Nanobody design against a DUF2185 domain-containing protein from Bacteroidota

Target sequence: MNKKNFQEPLDTAVITTKYIVFGNSPILYVFHDEDGVWQFHGPEENINEDDAAIIRLDEMIKIDDSILSVSDLPVGWQAMRKDIYSDWRIVSPY

Starting nanobody, numbered sequentially rather than by an antibody scheme: QVQLQESGGGLVQPGGSLRLSCAASGTLSSFLNVGWYRQAPGKERELVASITFLRRTRYAESVEGRFTISRDNVKNTLYLQMNSLKPEDTAMYYCRDLTRDSWGQGTQVTVSS

Folding the sequences together gives this model.
């Protein structure tokens, strides 16, 4: 079985950026924070609070369903990739 | 690749305080997922504190309430404020940029009893 799904409901709020939601920024980093919140980030530097966007998980998947492949990241872990055509690399916080 | 440089370590008496700094060199400065780690002699490296986007923080139980992680986005600097220091806090302290999977060289903290 190669297809994975998030355990969270599809209407779960996730953190991302306006560059991903309203721009064409690729998703290159996925954080699963210790409190269970998911974050999705692109290559942008100098991101601040004004750049945040909070959307539904199902909306995030519609933007790029390749994030399903890292939906099993444990809390506190990160996934990253060089570009949207690259495999995810898993980064342990420990 | 971002280069990280820790500073602020030293020798301090129990109950004292230190503030560690981690500066990022070069033109890159986004600290989206960063943390402080420590390694005492004969022990494995352990997470002390981390901070992600929107100031979402986590602390090891052994330091919670005594240590505070923070960042200055203008100066591209990560800080660890260490209060009420104990001999068991003695270790080499490292900053790590998890977003770029890179480490600093470390700064020594010694708390003598």
């Amino acid at each position: 079985m190669n297809k994975k799904n998030f355990q969270e409901p599809l209407d779960t709020a996730v953190i991302t950026t306006k560059y991903i939601v309203f721009g064409n920024s690729p998703i290159l980093y996925v954080f699963h924070d210790e409190d269970g919140v998911w974050q999705f980030h692109g290559p942008e530097e100098n991101i601040n609070e004004d750049d945040a966007a909070i959307i539904r998980l199902d909306e995030m998947i519609k933007i790029d369903d390749s994030i399903l492949s890292v939906s099993d990241l444990p809390v506190g872990w990160q996934a990253m990739r060089k570009d949207i055509y690259s495999d995810w690399r898993i980064v342990s916080p420990y | 690749q971002v280069q990280l440089q820790e500073s602020g370590g030293g020798l301090v008496q129990p109950g004292g305080s230190l503030r560690l700094s981690c500066a990022a060199s070069g033109t890159l400065s986004s600290f989206l997922n960063v943390g402080w780690y420590r390694q005492a002699p004969g022990k494995e490296r352990e997470l002390v504190a981390s901070i992600t986007f929107l100031r979402r923080t986590r602390y090891a139980e052994s330091v919670e309430g005594r240590f505070t992680i923070s960042r200055d986005n203008v100066k591209n600097t990560l800080y660890l404020q260490m209060n009420s220091l104990k001999p068991e806090d003695t270790a080499m302290y490292y900053c790590r940029d998890l977003t770029r999977d890179s480490w600093g060289q470390g700064t020594q903290v010694t708390v003598s009893s």

All structures and binding outcomes here are computed predictions, not measurements.

Variant 1. With isoleucine in place of the binder's Leu28 (CDR1) and phenylalanine in place of Leu98 (CDR3), predicted binding is improved. Ile28 brushes the target's Glu45 and Asn46, where leucine made no lasting contact, and the binder's Ser30 gains a hydrogen bond to the Glu45 backbone. Phe98 keeps a backbone hydrogen bond to the target's Gln78 but loses contact with Pro93. Neither mutation can be credited alone, and both enter the baseline, the best design so far.

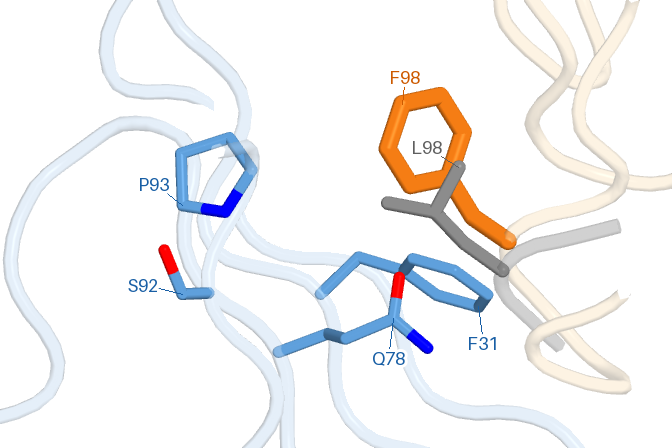
Phenylalanine in place of Leu98 near the target's Gln78 and Pro93, with the old side chain gray, the new one orange and target residues blue. Dashes in these pictures mark polar contacts in a single prediction; the text counts only contacts that most of the models share.

Variant 2. Arginine in place of Ser29 (CDR1), with leucine in place of Arg56 (CDR2), scores far below the baseline. The complex cannot be modelled reliably. Ser29 only grazed the target's Glu45, whereas Arg56 formed salt bridges with Asp33 and Asp35 and lay against Val37. Losing that charge may matter, though Arg29 could also be responsible.

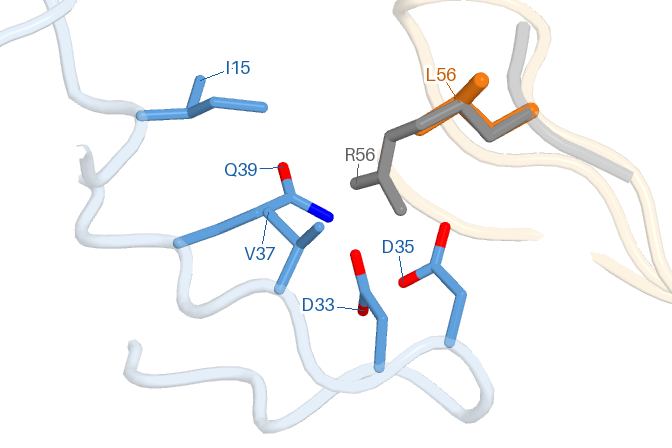
Leucine in place of Arg56, overlaid on the earlier design's pose, near the target's Asp33, Asp35 and Val37.

Variant 3. The binder takes alanine in place of Val34 and arginine in place of both Thr52 and Thr99, and computed binding goes up. Position 34 makes no lasting contact either way. In CDR2, Arg52 turns a marginal contact into salt bridges with the target's Asp33 and Glu34. In CDR3, Arg99 stays against the target's Tyr29, adding a salt bridge to Glu45 and hydrogen bonds to the backbone of Gly42, Pro43 and Glu44. Long, positive side chains plausibly suit these acidic patches. All three mutations are carried forward.

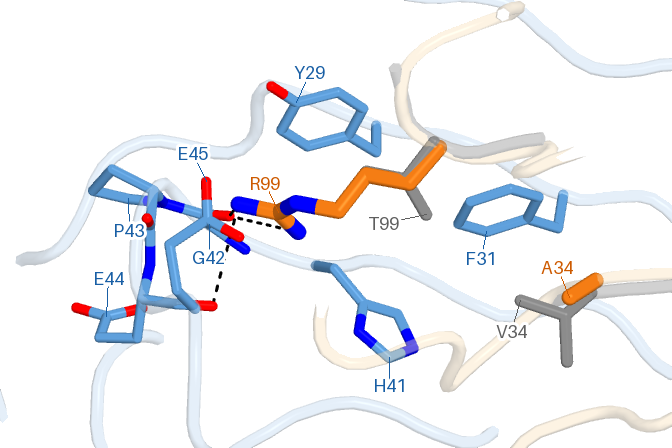
Arginine in place of Thr99 and alanine in place of Val34, with the target's Tyr29 and Gly42 to Glu45.

Variant 4. Tyrosine in place of Arg99, together with leucine in place of Asp101, is expected to hurt. Tyr99 lies against the target's Tyr29, Phe31 and His41 and hydrogen-bonds to His41, but gives up arginine's bonds to the Gly42 to Glu45 loop. Leu101 still touches the target's Met80 and Val91 but cannot form a salt bridge with Arg89. The added nonpolar contact seems not to repay the lost polar bonds.

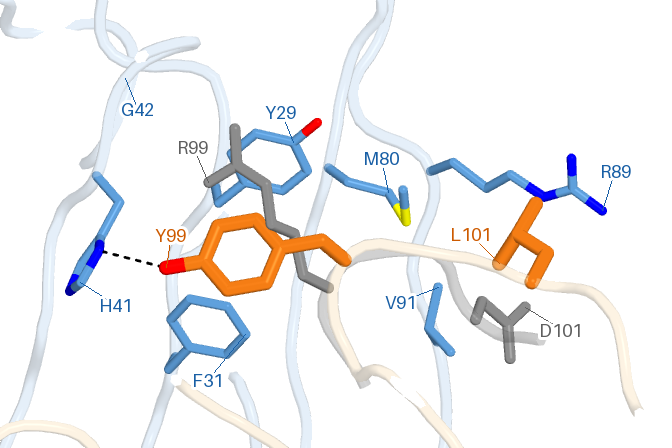
Tyrosine in place of Arg99 and leucine in place of Asp101, with the target's Tyr29, Phe31, His41 and Arg89.

Variant 5. With tryptophan in place of Phe53 in CDR2, predicted binding is essentially unchanged. Both rings contact the target's Ile15, His41, Ile47, Asn48 and Ala52; tryptophan adds Thr17 and drops Glu49. The site apparently accepts a larger ring without rewarding it, and Phe53 stays.

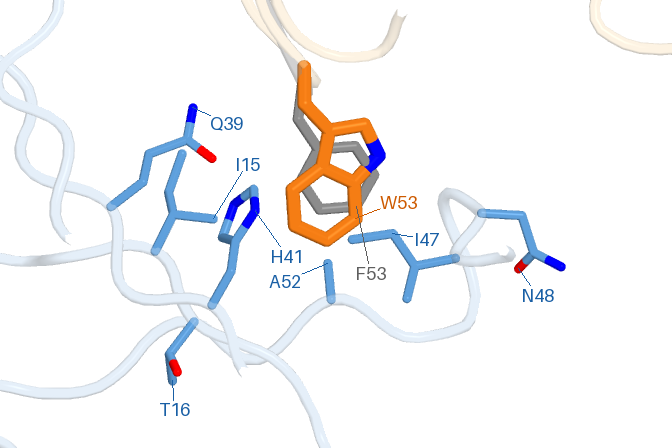
Tryptophan in place of Phe53 among the target's Ile15, His41, Ile47 and Ala52.

Variant 6. Isoleucine in place of the binder's Asn33 in CDR1 sends computed binding sharply down. It keeps contact with the target's Phe31 and adds His41, while the binder's Phe53 loses its backbone hydrogen bond to Gln39. A branched, nonpolar group may sit poorly here, but the contacts do not explain so large a drop.

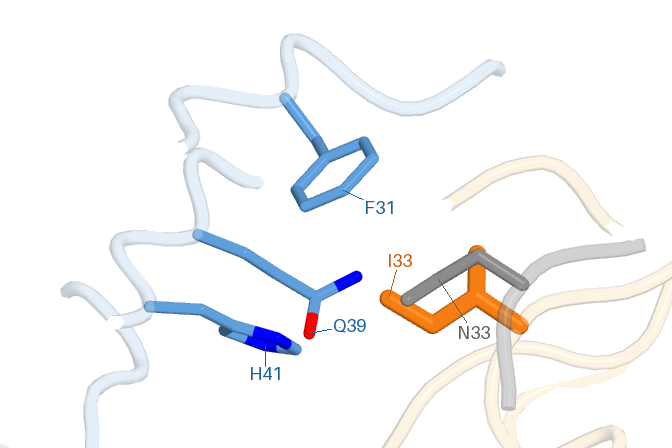
Isoleucine in place of Asn33 beside the target's Phe31, Gln39 and His41.

Variant 7. Arginine in place of Ser50 in CDR2 is expected to hurt badly. A hydrogen bond to the target's Glu34 becomes a salt bridge, yet the binder's Arg45 and Arg96 lose hydrogen bonds to the backbone of the target's Tyr94 and Pro93, respectively. The longer side chain may push the binder out of position.

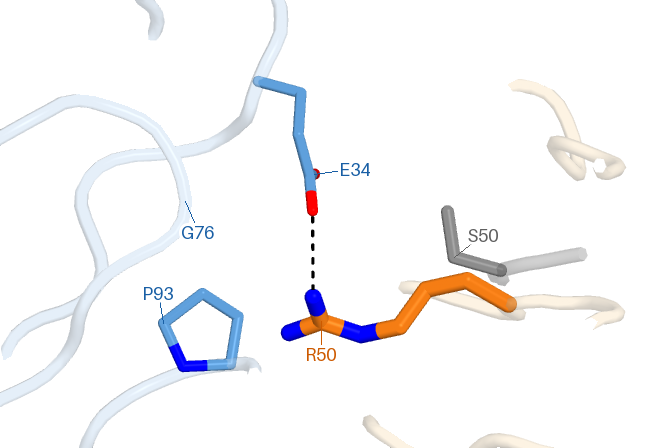
Arginine in place of Ser50, with the target's Glu34 and Pro93.

Variant 8. Leucine in place of both Phe53 and Asp101 scores below the baseline. Leu53 retains the target's Ile15, Glu49 and Ala52 but no longer reaches His41, Ile47 or Asn48, and Leu101 again forfeits the salt bridge to Arg89. Either loss could account for the result.

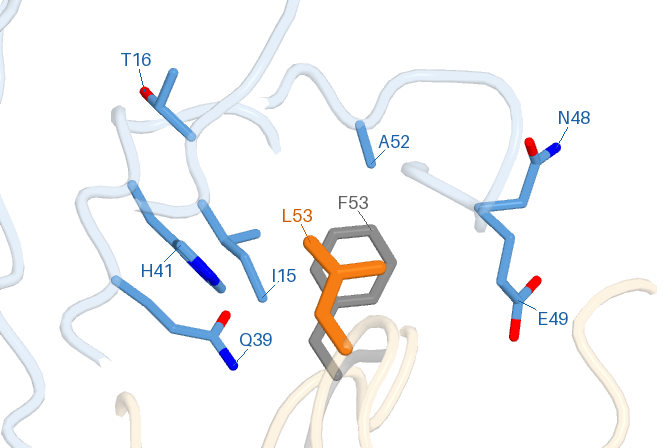
Leucine in place of Phe53 near the target's Ile15, His41, Glu49 and Ala52.

Variant 9. With leucine in place of Arg52 and proline in place of Arg99, predicted binding is greatly reduced. Leu52 only skims the target's Asp33, with no salt bridges. Pro99 rests against the target's Tyr29 and Phe31 but makes none of arginine's bonds to the acidic loop. This suggests that at least one of the two arginines is important.

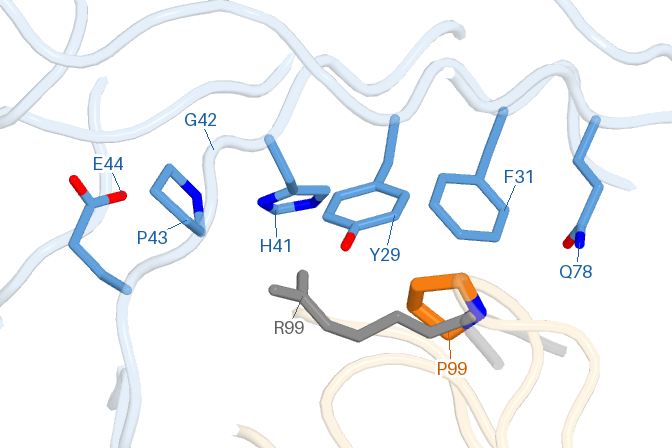
Proline in place of Arg99, with the target's Tyr29, Phe31 and Gly42 to Glu44.

Variant 10. The binder has arginine in place of Asn33 and tyrosine in place of Phe98, and computed binding goes down steeply. Arg33 stays by the target's Phe31 and forms a salt bridge with Glu34, while the binder's Ser50 loses its bond to that glutamate. Tyr98 keeps its backbone bond to the target's Gln78 and now also leans against it. Crowding near Glu34 is possible, but neither mutation is isolated.

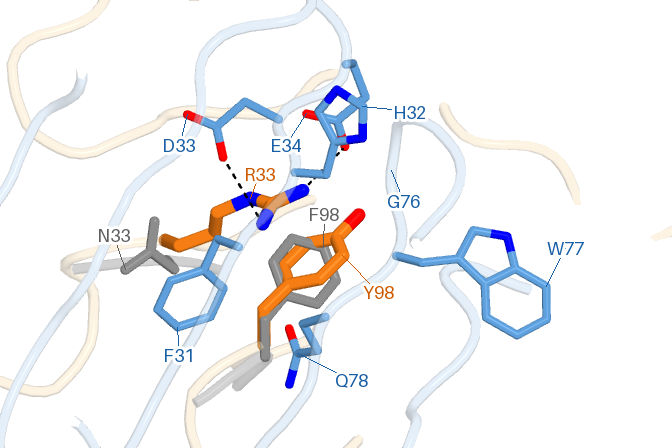
Arginine in place of Asn33 and tyrosine in place of Phe98, with the target's Phe31, Glu34 and Gln78.

Variant 11. Valine in place of Arg96 in CDR3 scores below the baseline. Arginine hydrogen-bonds to the backbone of the target's Ser92 and Pro93, whereas valine makes no lasting contact. A long hydrogen-bond donor appears useful for holding the target's C-terminal tail.

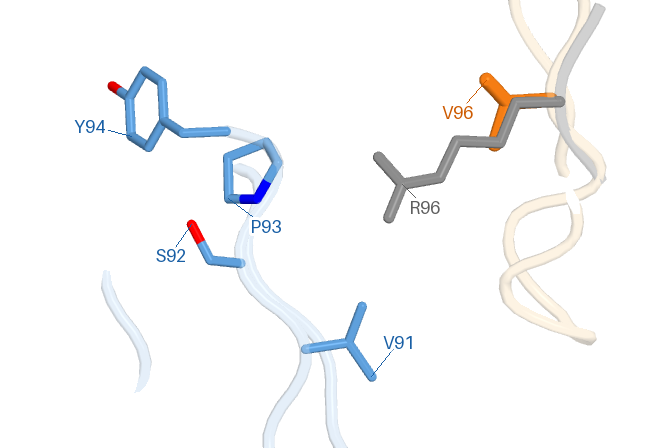
Valine in place of Arg96 near the target's Ser92 and Pro93.

Variant 12. Histidine in place of Ser50 leaves predicted binding much reduced. The hydrogen bond to the target's Glu34 survives, but the CDR2 salt bridges rearrange, and the binder's Arg45 and Phe53 lose their bonds to the target's Tyr94 and Gln39. Together with variant 7, this suggests that position 50 has room only for a small side chain.

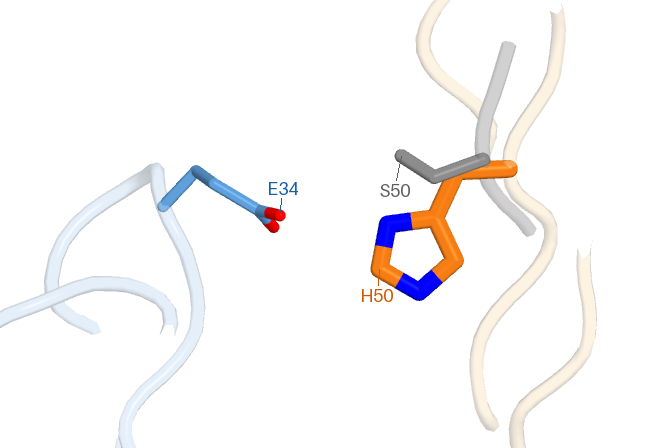
Histidine in place of Ser50 beside the target's Glu34.

Variant 13. Arginine in place of Ser30, paired with tyrosine in place of Arg99, is expected to hurt. Arg30 lies along the target's Glu45 and hydrogen-bonds to the Glu44 backbone instead of that of Glu45. Tyr99 again trades the loop bonds for contacts with the target's Phe31 and His41. Shared with variant 4, it is the likelier cause, though never tested alone.

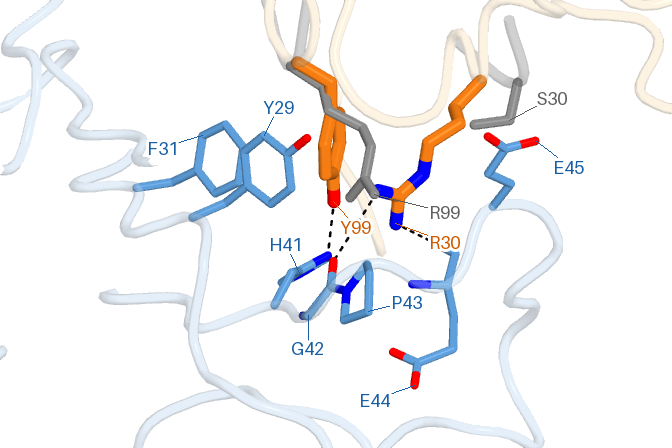
Tyrosine in place of Arg99 and arginine in place of Ser30, with the target's Phe31, His41, Glu44 and Glu45.

Variant 14. With proline in place of Arg52, valine in place of Arg99 and aspartate in place of Arg100, the binder scores far below the baseline. No dependable binding geometry emerges. The three arginines formed salt bridges with the target's Asp33, Glu34 and Glu45, and Asp100 might be repelled by the last of these.

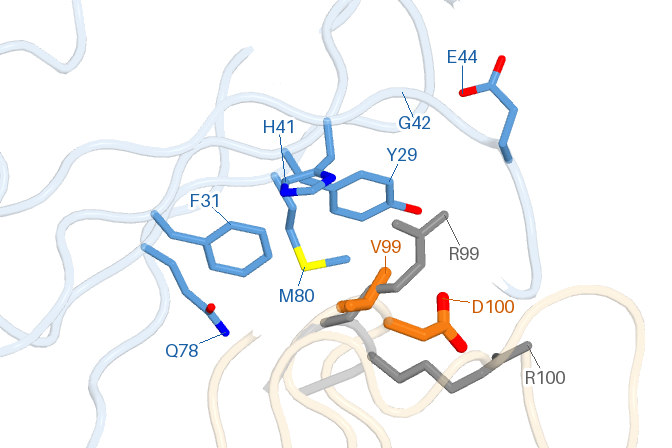
Valine in place of Arg99 and aspartate in place of Arg100, with the target's Tyr29, His41 and Glu44.

Variant 15. Serine in place of Arg55 in CDR2 is expected to help. Arginine had a salt bridge with the target's Asp35 and contact with Val37; serine merely grazes Glu49. The binder's Ile28 settles against the target's Glu45, Ser29 and Asn33 gain hydrogen bonds to Asn46 and Gln39, and Phe53 loses its own to Gln39. Arg56 now bridges Asp33 and Asp35, so the neighbouring arginines may have been competing. Ser55 joins the baseline.

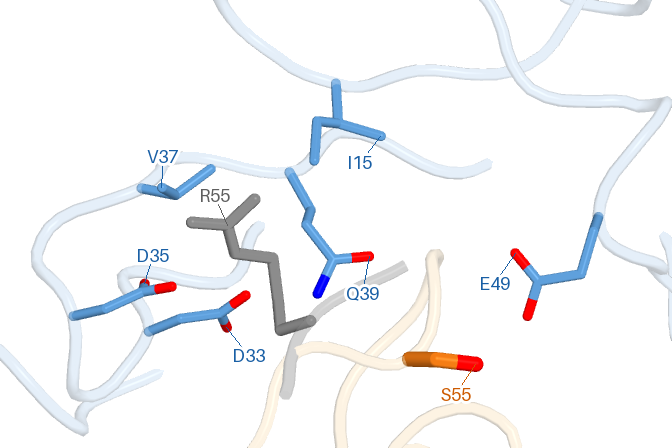
Serine in place of Arg55, with the target's Asp35, Val37 and Glu49.

Variant 16. Given threonine in place of Arg52, isoleucine in place of Phe53 and leucine in place of Ser55, computed binding goes far down. Thr52 loses the salt bridges to the target's Asp33 and Glu34, and Ile53 keeps Ile15 and Ala52 but misses His41 and Ile47. Leu55 lies against the target's Glu49, which is probably poor compensation. The individual effects cannot be separated.

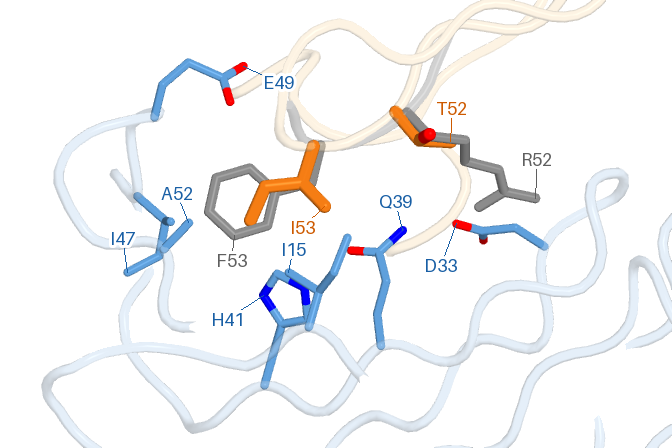
Isoleucine in place of Phe53 and threonine in place of Arg52, with the target's Ile15, Asp33, His41 and Ile47.

The best design is variant 15, carrying Ile28, Ala34, Arg52, Ser55, Phe98 and Arg99. Its predicted binding is far better than the starting nanobody's, and its interface is modelled with confidence.

Final sequence: QVQLQESGGGLVQPGGSLRLSCAASGTISSFLNAGWYRQAPGKERELVASIRFLSRTRYAESVEGRFTISRDNVKNTLYLQMNSLKPEDTAMYYCRDFRRDSWGQGTQVTVSS

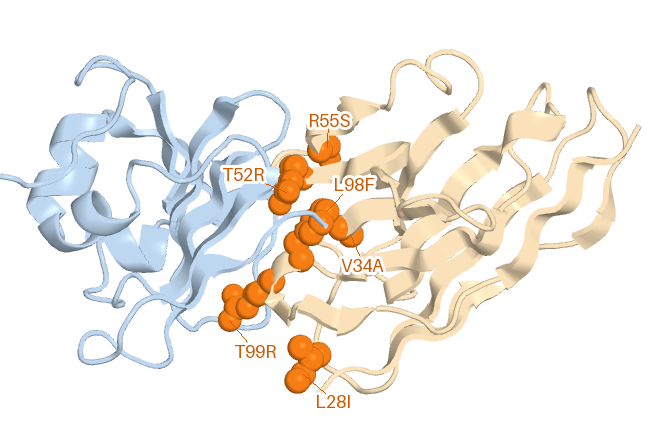
The final complex, with the target pale blue, the binder pale orange and side chains that differ from the start as orange spheres.

The predictions favor positive charge at particular places: the binder's Arg52 and Arg56 against the target's Asp33 to Asp35, and Arg99 and Arg100 along its Pro43 to Glu45 loop. They also favor an aromatic ring at binder position 53, spanning the target's Ile15, His41, Ile47 and Ala52. The binder's Arg96, with framework Tyr37 and Arg45, holds the backbone of the target's tail, while Asp101 pairs with the target's Arg89. Of these, only positions 53 and 96 were changed alone, so the evidence for the others is less direct.

Small polar side chains are favored at binder positions 33, 50 and 55. The changes to avoid are bulk at 50, isoleucine at 33, and nonpolar replacements for the charged anchors. A salt bridge alone is no guide: predicted binding falls when arginine adds one at position 50 and rises when serine removes one at position 55.